The target is a bacterial protein containing a DUF2089 domain. The site considered here lies near its C-terminus, where two helical stretches joined by a short loop present both hydrophobic and charged side chains.

Target sequence: MKTYHAPSQCPVCGEPMQVTRLHCPNCHTELSGQFTPCRFCTLEEKHLQFVEVFLRCRGSIKEVERTLGVSYPTVKNMLDAALSALRLDDRPEPQEARKKEERSEILSRLSGGDMSVDAALEALKSLKGEK

Starting binder, a helical miniprotein of 65 residues: SNMSDEDELINRIIAQGIKAQMKKEGKTKEEGKEAFEQFIELLKDDDDESMLEALEEAKKRFMAS

In silico complex, binder last:
Amino acid sequence: MKTYHAPSQCPVCGEPMQVTRLHCPNCHTELSGQFTPCRFCTLEEKHLQFVEVFLRCRGSIKEVERTLGVSYPTVKNMLDAALSALRLDDRPEPQEARKKEERSEILSRLSGGDMSVDAALEALKSLKGEK
Amino acid sequence: SNMSDEDELINRIIAQGIKAQMKKEGKTKEEGKEAFEQFIELLKDDDDESMLEALEEAKKRFMAS
């Protein structure tokens, strides 16, 4: 028997589909009711595909860049969009850890010659938030 | 050495990287000193004693050369 992906949106009006019946193929139990799909099942296809790639890469941004053929900022934007769609951005990342990571990136670019002294100072001021 | 990895990076970058980049850009000693002090102020975090110690050590190394 061939099974298909359930649509997440009504093909007539576009509103979210609701699950009202579940069947166990092993014991033939049927449950009737109003069931919400899990939040991953409600994702647009593009976000779901990104999450799958992200997990296959075990969270390595570098590997996602290579797999998708896109830049680091693009991967970060795709990740942020997927987190927002999953409602996983209502618990902010520890701000100190995020600032530490961005600060280290700026200092590494300065040390590697990819950023001028003035550009690094401006970036650090911007990260600190008031200047 | 989880806590010291960031301190080690800061010491290395401030003591060597800033000086090397300023020389590449042709900045004067006074411009270099001003930039160094701005980096110290921007990196300072009064709630992080490990960071304050690392910045003091970086200051000593910067002035000693």

All structures and binding outcomes here are computed predictions, not measurements. Each step makes substitutions in the template, the best binder so far. The first template has no reliable modelled position on the target, so its residues have no known contacts.

Could N2P, in the binder's opening loop, cost it some grip on the target? No, the predicted grip stays about the same. P2 finds no lasting contact, and the template stands.

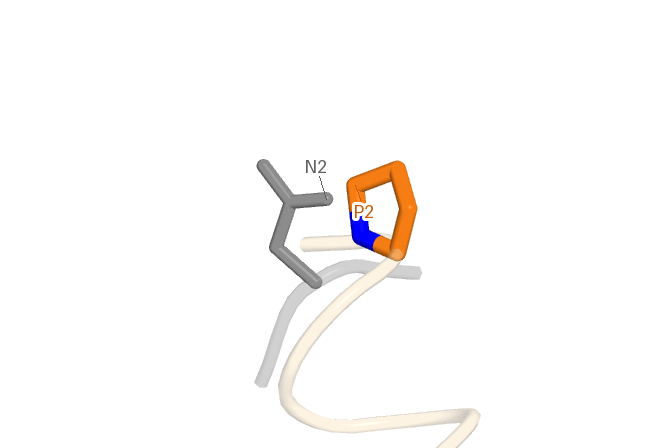
N2P, with no target residue near enough to draw; close-ups show old side chains in gray, new ones in orange and target residues in blue. These views use one predicted model apiece and draw its polar contacts as dashes; the discussion ignores those that don't recur across predictions.

Is combining I13L in helix 1 with F39G and L43P in helix 2 beneficial, detrimental or neutral? Detrimental, by prediction, and the binder remains unplaced. Glycine and proline both tend to weaken helices, though neither is tested alone.

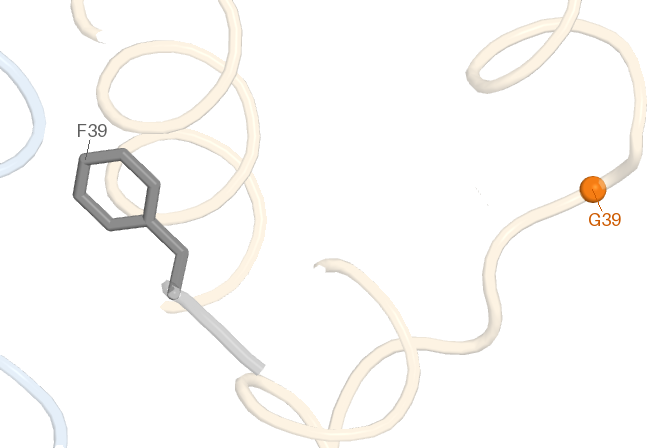
F39G, with the old binder overlaid on the new pose and no target residue in range.

How does L42A, in helix 2, alter recognition of the target? Predicted recognition worsens. Losing hydrophobic surface may matter, but no dependable pose exists to confirm it.

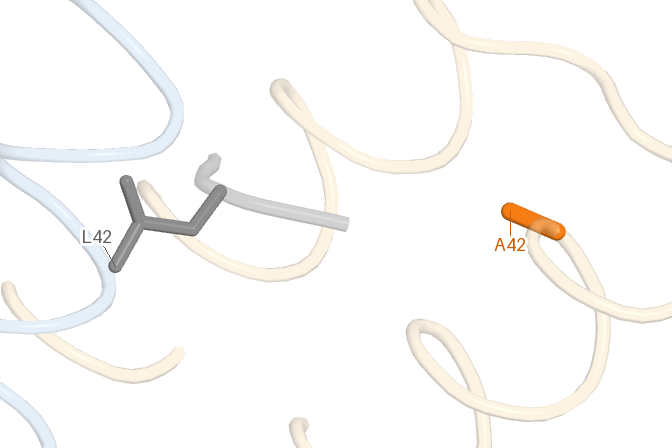
L42A, with the old binder overlaid on the new pose and no target residue nearby.

With L9Q and I18K in helix 1 and Q38L in helix 2, is the binder tighter or looser than the template? Looser, the model predicts, and still without a settled pose. Making two hydrophobic positions polar could disturb folding or docking.

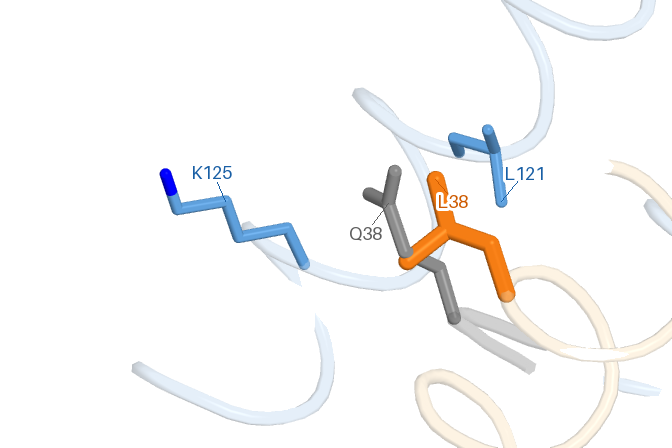
Q38L, with the target's L121 and K125.

Gain, loss or no change from F39R, in helix 2? A predicted loss. No convincing complex forms, but a charge may be unwelcome in place of this hydrophobic ring.

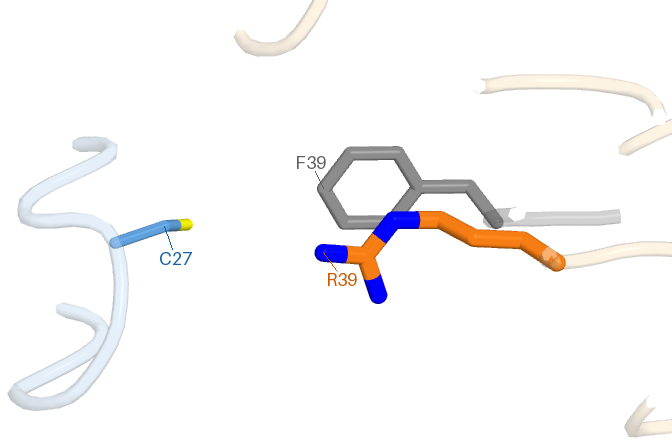
F39R and the target's C27, with the old binder overlaid on the new pose.

Could E6K and Q21F in helix 1, with L43I in helix 2, weaken the grip? Yes, the modelled grip loosens. There are no trustworthy contacts to explain why.

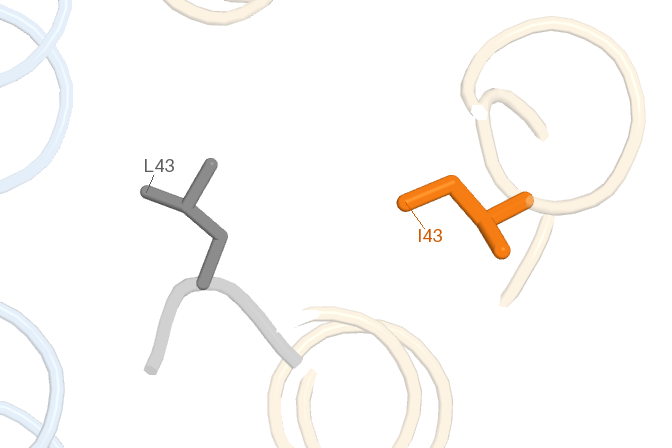
L43I, with the old binder overlaid on the new pose and no target residue in range.

Which label suits E25L in helix 1, Q38N in helix 2 and D48Y in a loop: beneficial, detrimental or neutral? Detrimental, as computed. The set removes two negative charges, but with docking unresolved, the cause is unknown.

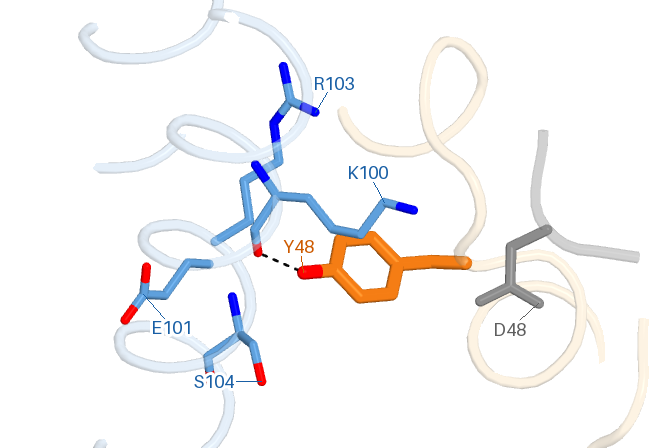
D48Y and the target's K100, E101, R103 and S104, with the old binder overlaid on the new pose.

What does K27R, in the loop between helices 1 and 2, do to recognition? Predicted recognition is essentially unchanged. R27 forms a salt bridge with the target's D118, but the positive charge was already present, which may be why little is gained. The starting binder remains the template.

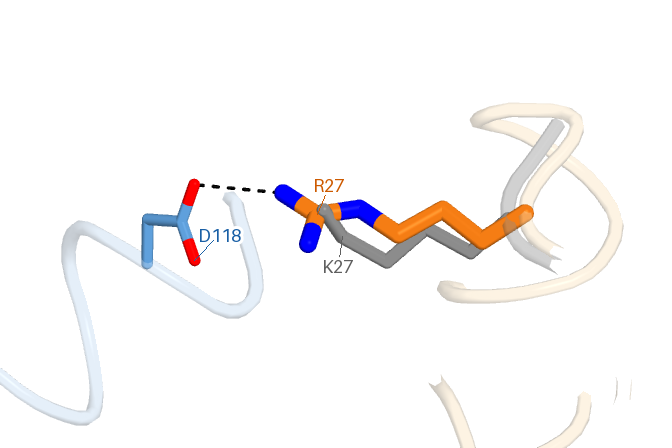
K27R and the target's D118, with the old binder overlaid on the new pose.

Do E41P, L43S and K44R, all in helix 2, make a tighter or a looser binder? Looser, by prediction, with no reliable placement. Proline may disrupt the helix, and serine removes hydrophobic bulk, but their effects cannot be separated.

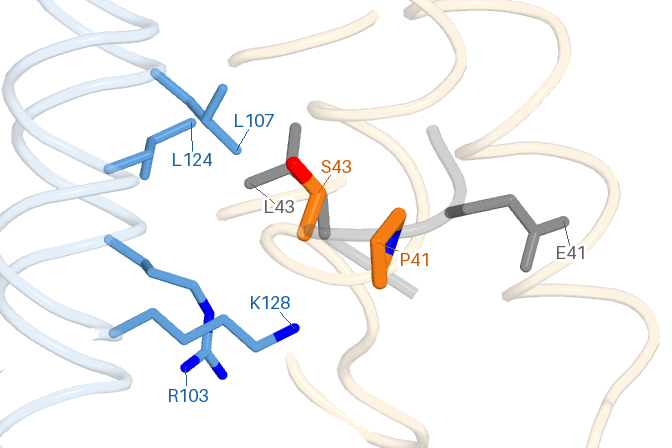
L43S and E41P with the target's R103, L107, L124 and K128, the old binder overlaid on the new pose.

Gain, loss or no change from F39Y, which adds a hydroxyl to the ring in helix 2? A large predicted gain, and this becomes the template. The binder now docks convincingly, with Y39 resting against the target's L110, A120, L121 and L124 and hydrogen bonding to the backbone of V117. The ring suits this hydrophobic patch, and the hydroxyl may be one way of settling the pose.

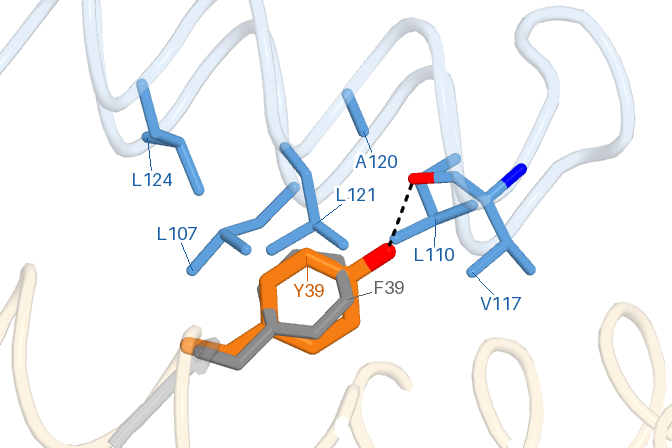
F39Y, with the target's L107, L110, V117, A120, L121 and L124.

Could D7E, Q21R and Y39L cost some grip, given that D7 has no stable contact, Q21 lies against the target's L110, and Y39 occupies the hydrophobic patch? No, the predicted grip is about as before, and the template stands.

E7 stays out of contact, while R21 meets the target's S116 and hydrogen bonds to its G113 backbone. L39 keeps only the target's L110 and L121, and the binder's D46 loses touch with the target's K100. Tyrosine's hydrogen bond is evidently dispensable in this combination.

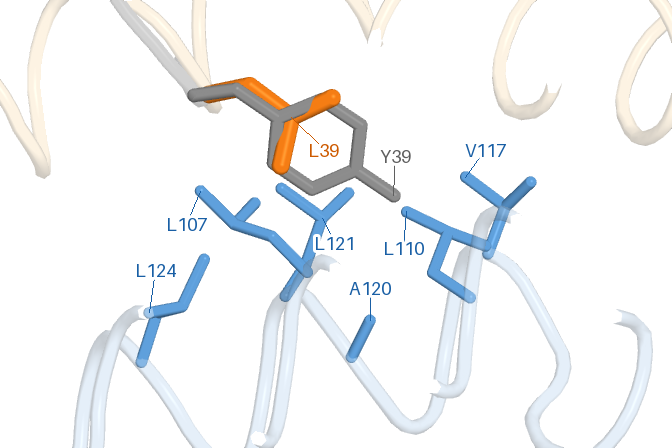
Y39L, with the target's L107, L110, V117, A120, L121 and L124.

Is S4T, at a loop position with no persistent target contact, beneficial, detrimental or neutral? Neutral in the model, so it is not kept. T4 also stays clear, probably leaving its extra methyl group little to do.

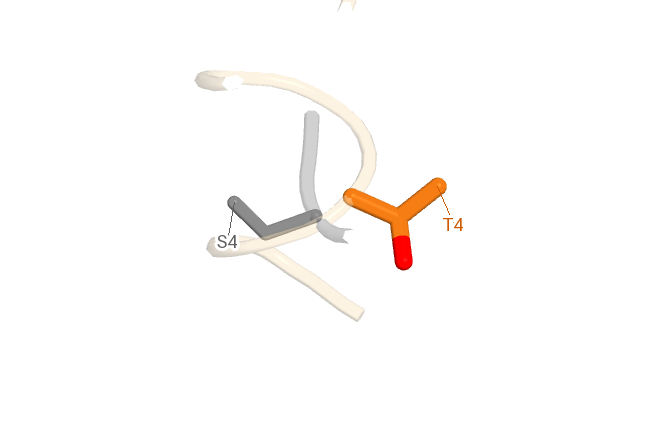
S4T, with no target residue close enough to draw.

How do G17L, Y39V and D45W alter recognition, when G17 grazes the target's S111, Y39 covers the hydrophobic patch, and D45 forms a salt bridge with the target's K128? Predicted recognition worsens sharply, and the defined pose disappears. Leucine could crowd the space glycine leaves, valine may be too short for the patch, and tryptophan is bulky and uncharged. None can be singled out.

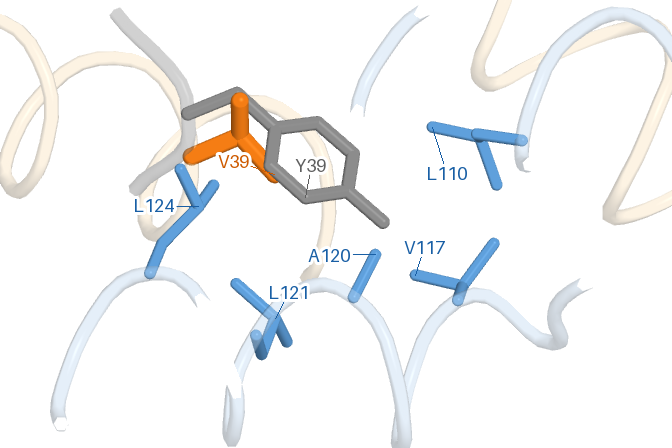
Y39V, with the target's L110, V117, A120, L121 and L124.

L42 sits against the target's L124, K125 and K128, so is the L42F variant tighter or looser than the template? Looser, by prediction. F42 keeps the same partners and the binder's I18 gains contact with the target's L107, but the binder's Q38 loses its hydrogen bond to the target's K125. Since alanine also fared worse, albeit in the undocked design, leucine's size may suit this position.

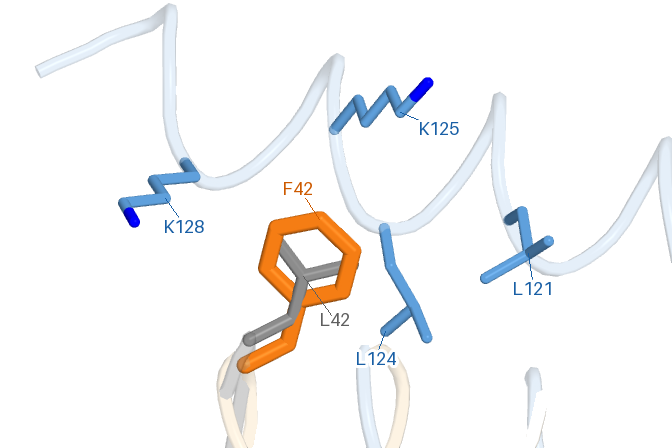
L42F, with the target's L121, L124, K125 and K128.

Gain, loss or no change from A35L, where the helix 2 alanine just brushes the target's V117 and L121? A large predicted loss. L35 presses on V117 and the interface rearranges. The binder's Q21 and Y39 gain contact with V117, but its I18, K27 and Y39 lose the target's S111, V117 and A120, respectively. The binder's E25 also approaches the like-charged target residue D118. The larger side chain probably wedges the helices out of position.

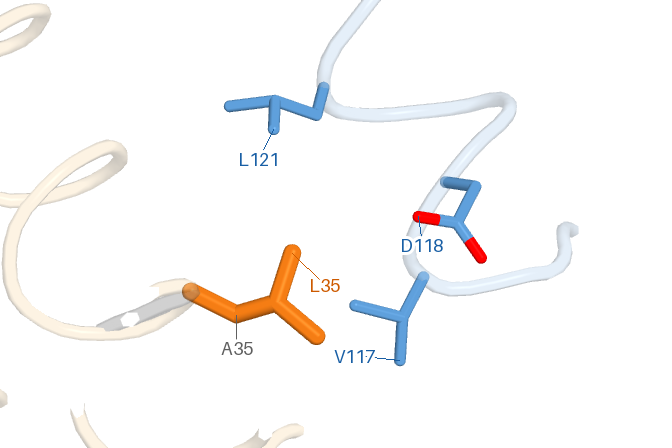
A35L and the target's V117, D118 and L121, with the old binder overlaid on the new pose.

Could Y39L, L43V and D45V loosen the grip, with Y39 on the hydrophobic patch, L43 against the target's R103 and L107, and D45 paired with its K128? No, the predicted grip tightens, and this becomes the template.

L39 contacts the target's L110 and L121, V43 its L107 and L124, and V45 its R103, giving up the salt bridge. The smaller side chains may let helix 2 seat better on the target's leucines. Y39L brought no gain in its earlier combination, which hints at a role for the valines, but no variant isolates either.

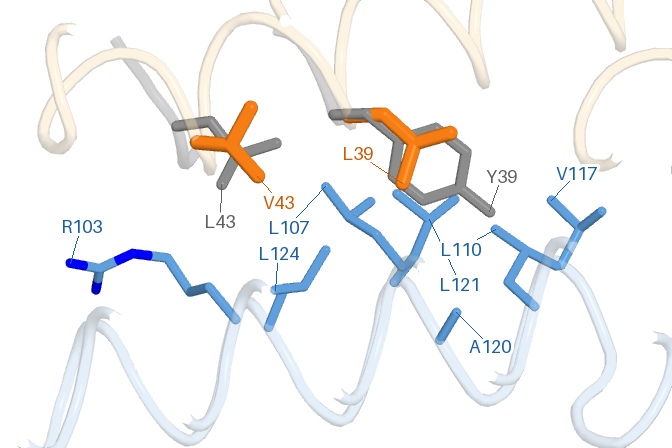
Y39L and L43V, with the target's R103, L107, L110, V117, A120, L121 and L124.

Is Q21R alone, replacing the glutamine that touches the target's L110, beneficial, detrimental or neutral? Neutral, as predicted, and it is not kept. R21 retains L110 and reaches the target's G113, hydrogen bonding to its backbone. A bond at this loop may add little because it competes with water.

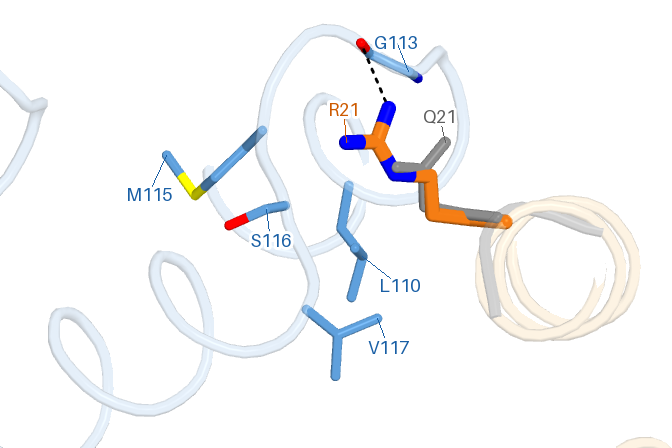
Q21R, with the target's L110, G113, M115, S116 and V117.

The best design overall carries F39L, L43V and D45V relative to the start. It has a confidently modelled interface and far better predicted binding.

Final binder: SNMSDEDELINRIIAQGIKAQMKKEGKTKEEGKEAFEQLIELVKVDDDESMLEALEEAKKRFMAS

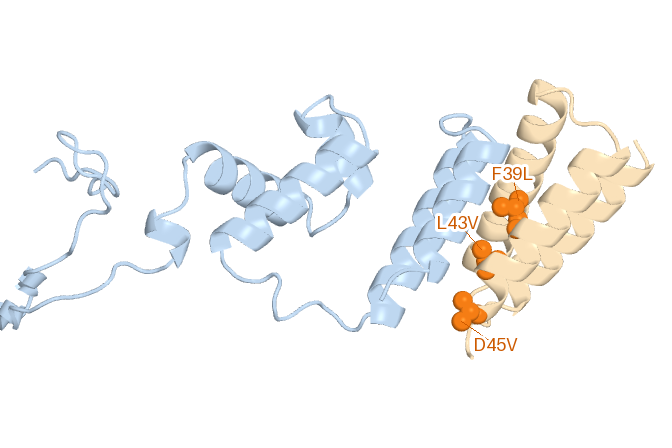
The final complex, with the target pale blue, the binder pale orange and side chains that differ from the start as orange spheres.

What does this target want from a binder? The predictions favor hydrophobic side chains of moderate size over its L107, L110, V117, L121 and L124. The binder supplies I14, I18 and M22 from helix 1, L39, L42 and V43 from helix 2, and M51 from helix 3, with V45 alongside on the target's R103. Position 39 accepts tyrosine or, in the combinations tried, leucine; the contacts do not explain why phenylalanine does less well.

Around this core, the modelled interface uses complementary polar partners. The binder's K27 and D46 form salt bridges with the target's D118 and R103, while its Q38 and E25 hydrogen bond to the target's K125 and V117 backbone.

The predictions favor keeping binder position 35 small and 42 as leucine, and avoiding arginine at 39. More tentatively, they argue against bulk at 17 and against proline or glycine in place of helix 2 residues, all tried only in combinations. Changes near the binder's N-terminus and arginine at 21 or 27 bring no clear predicted benefit.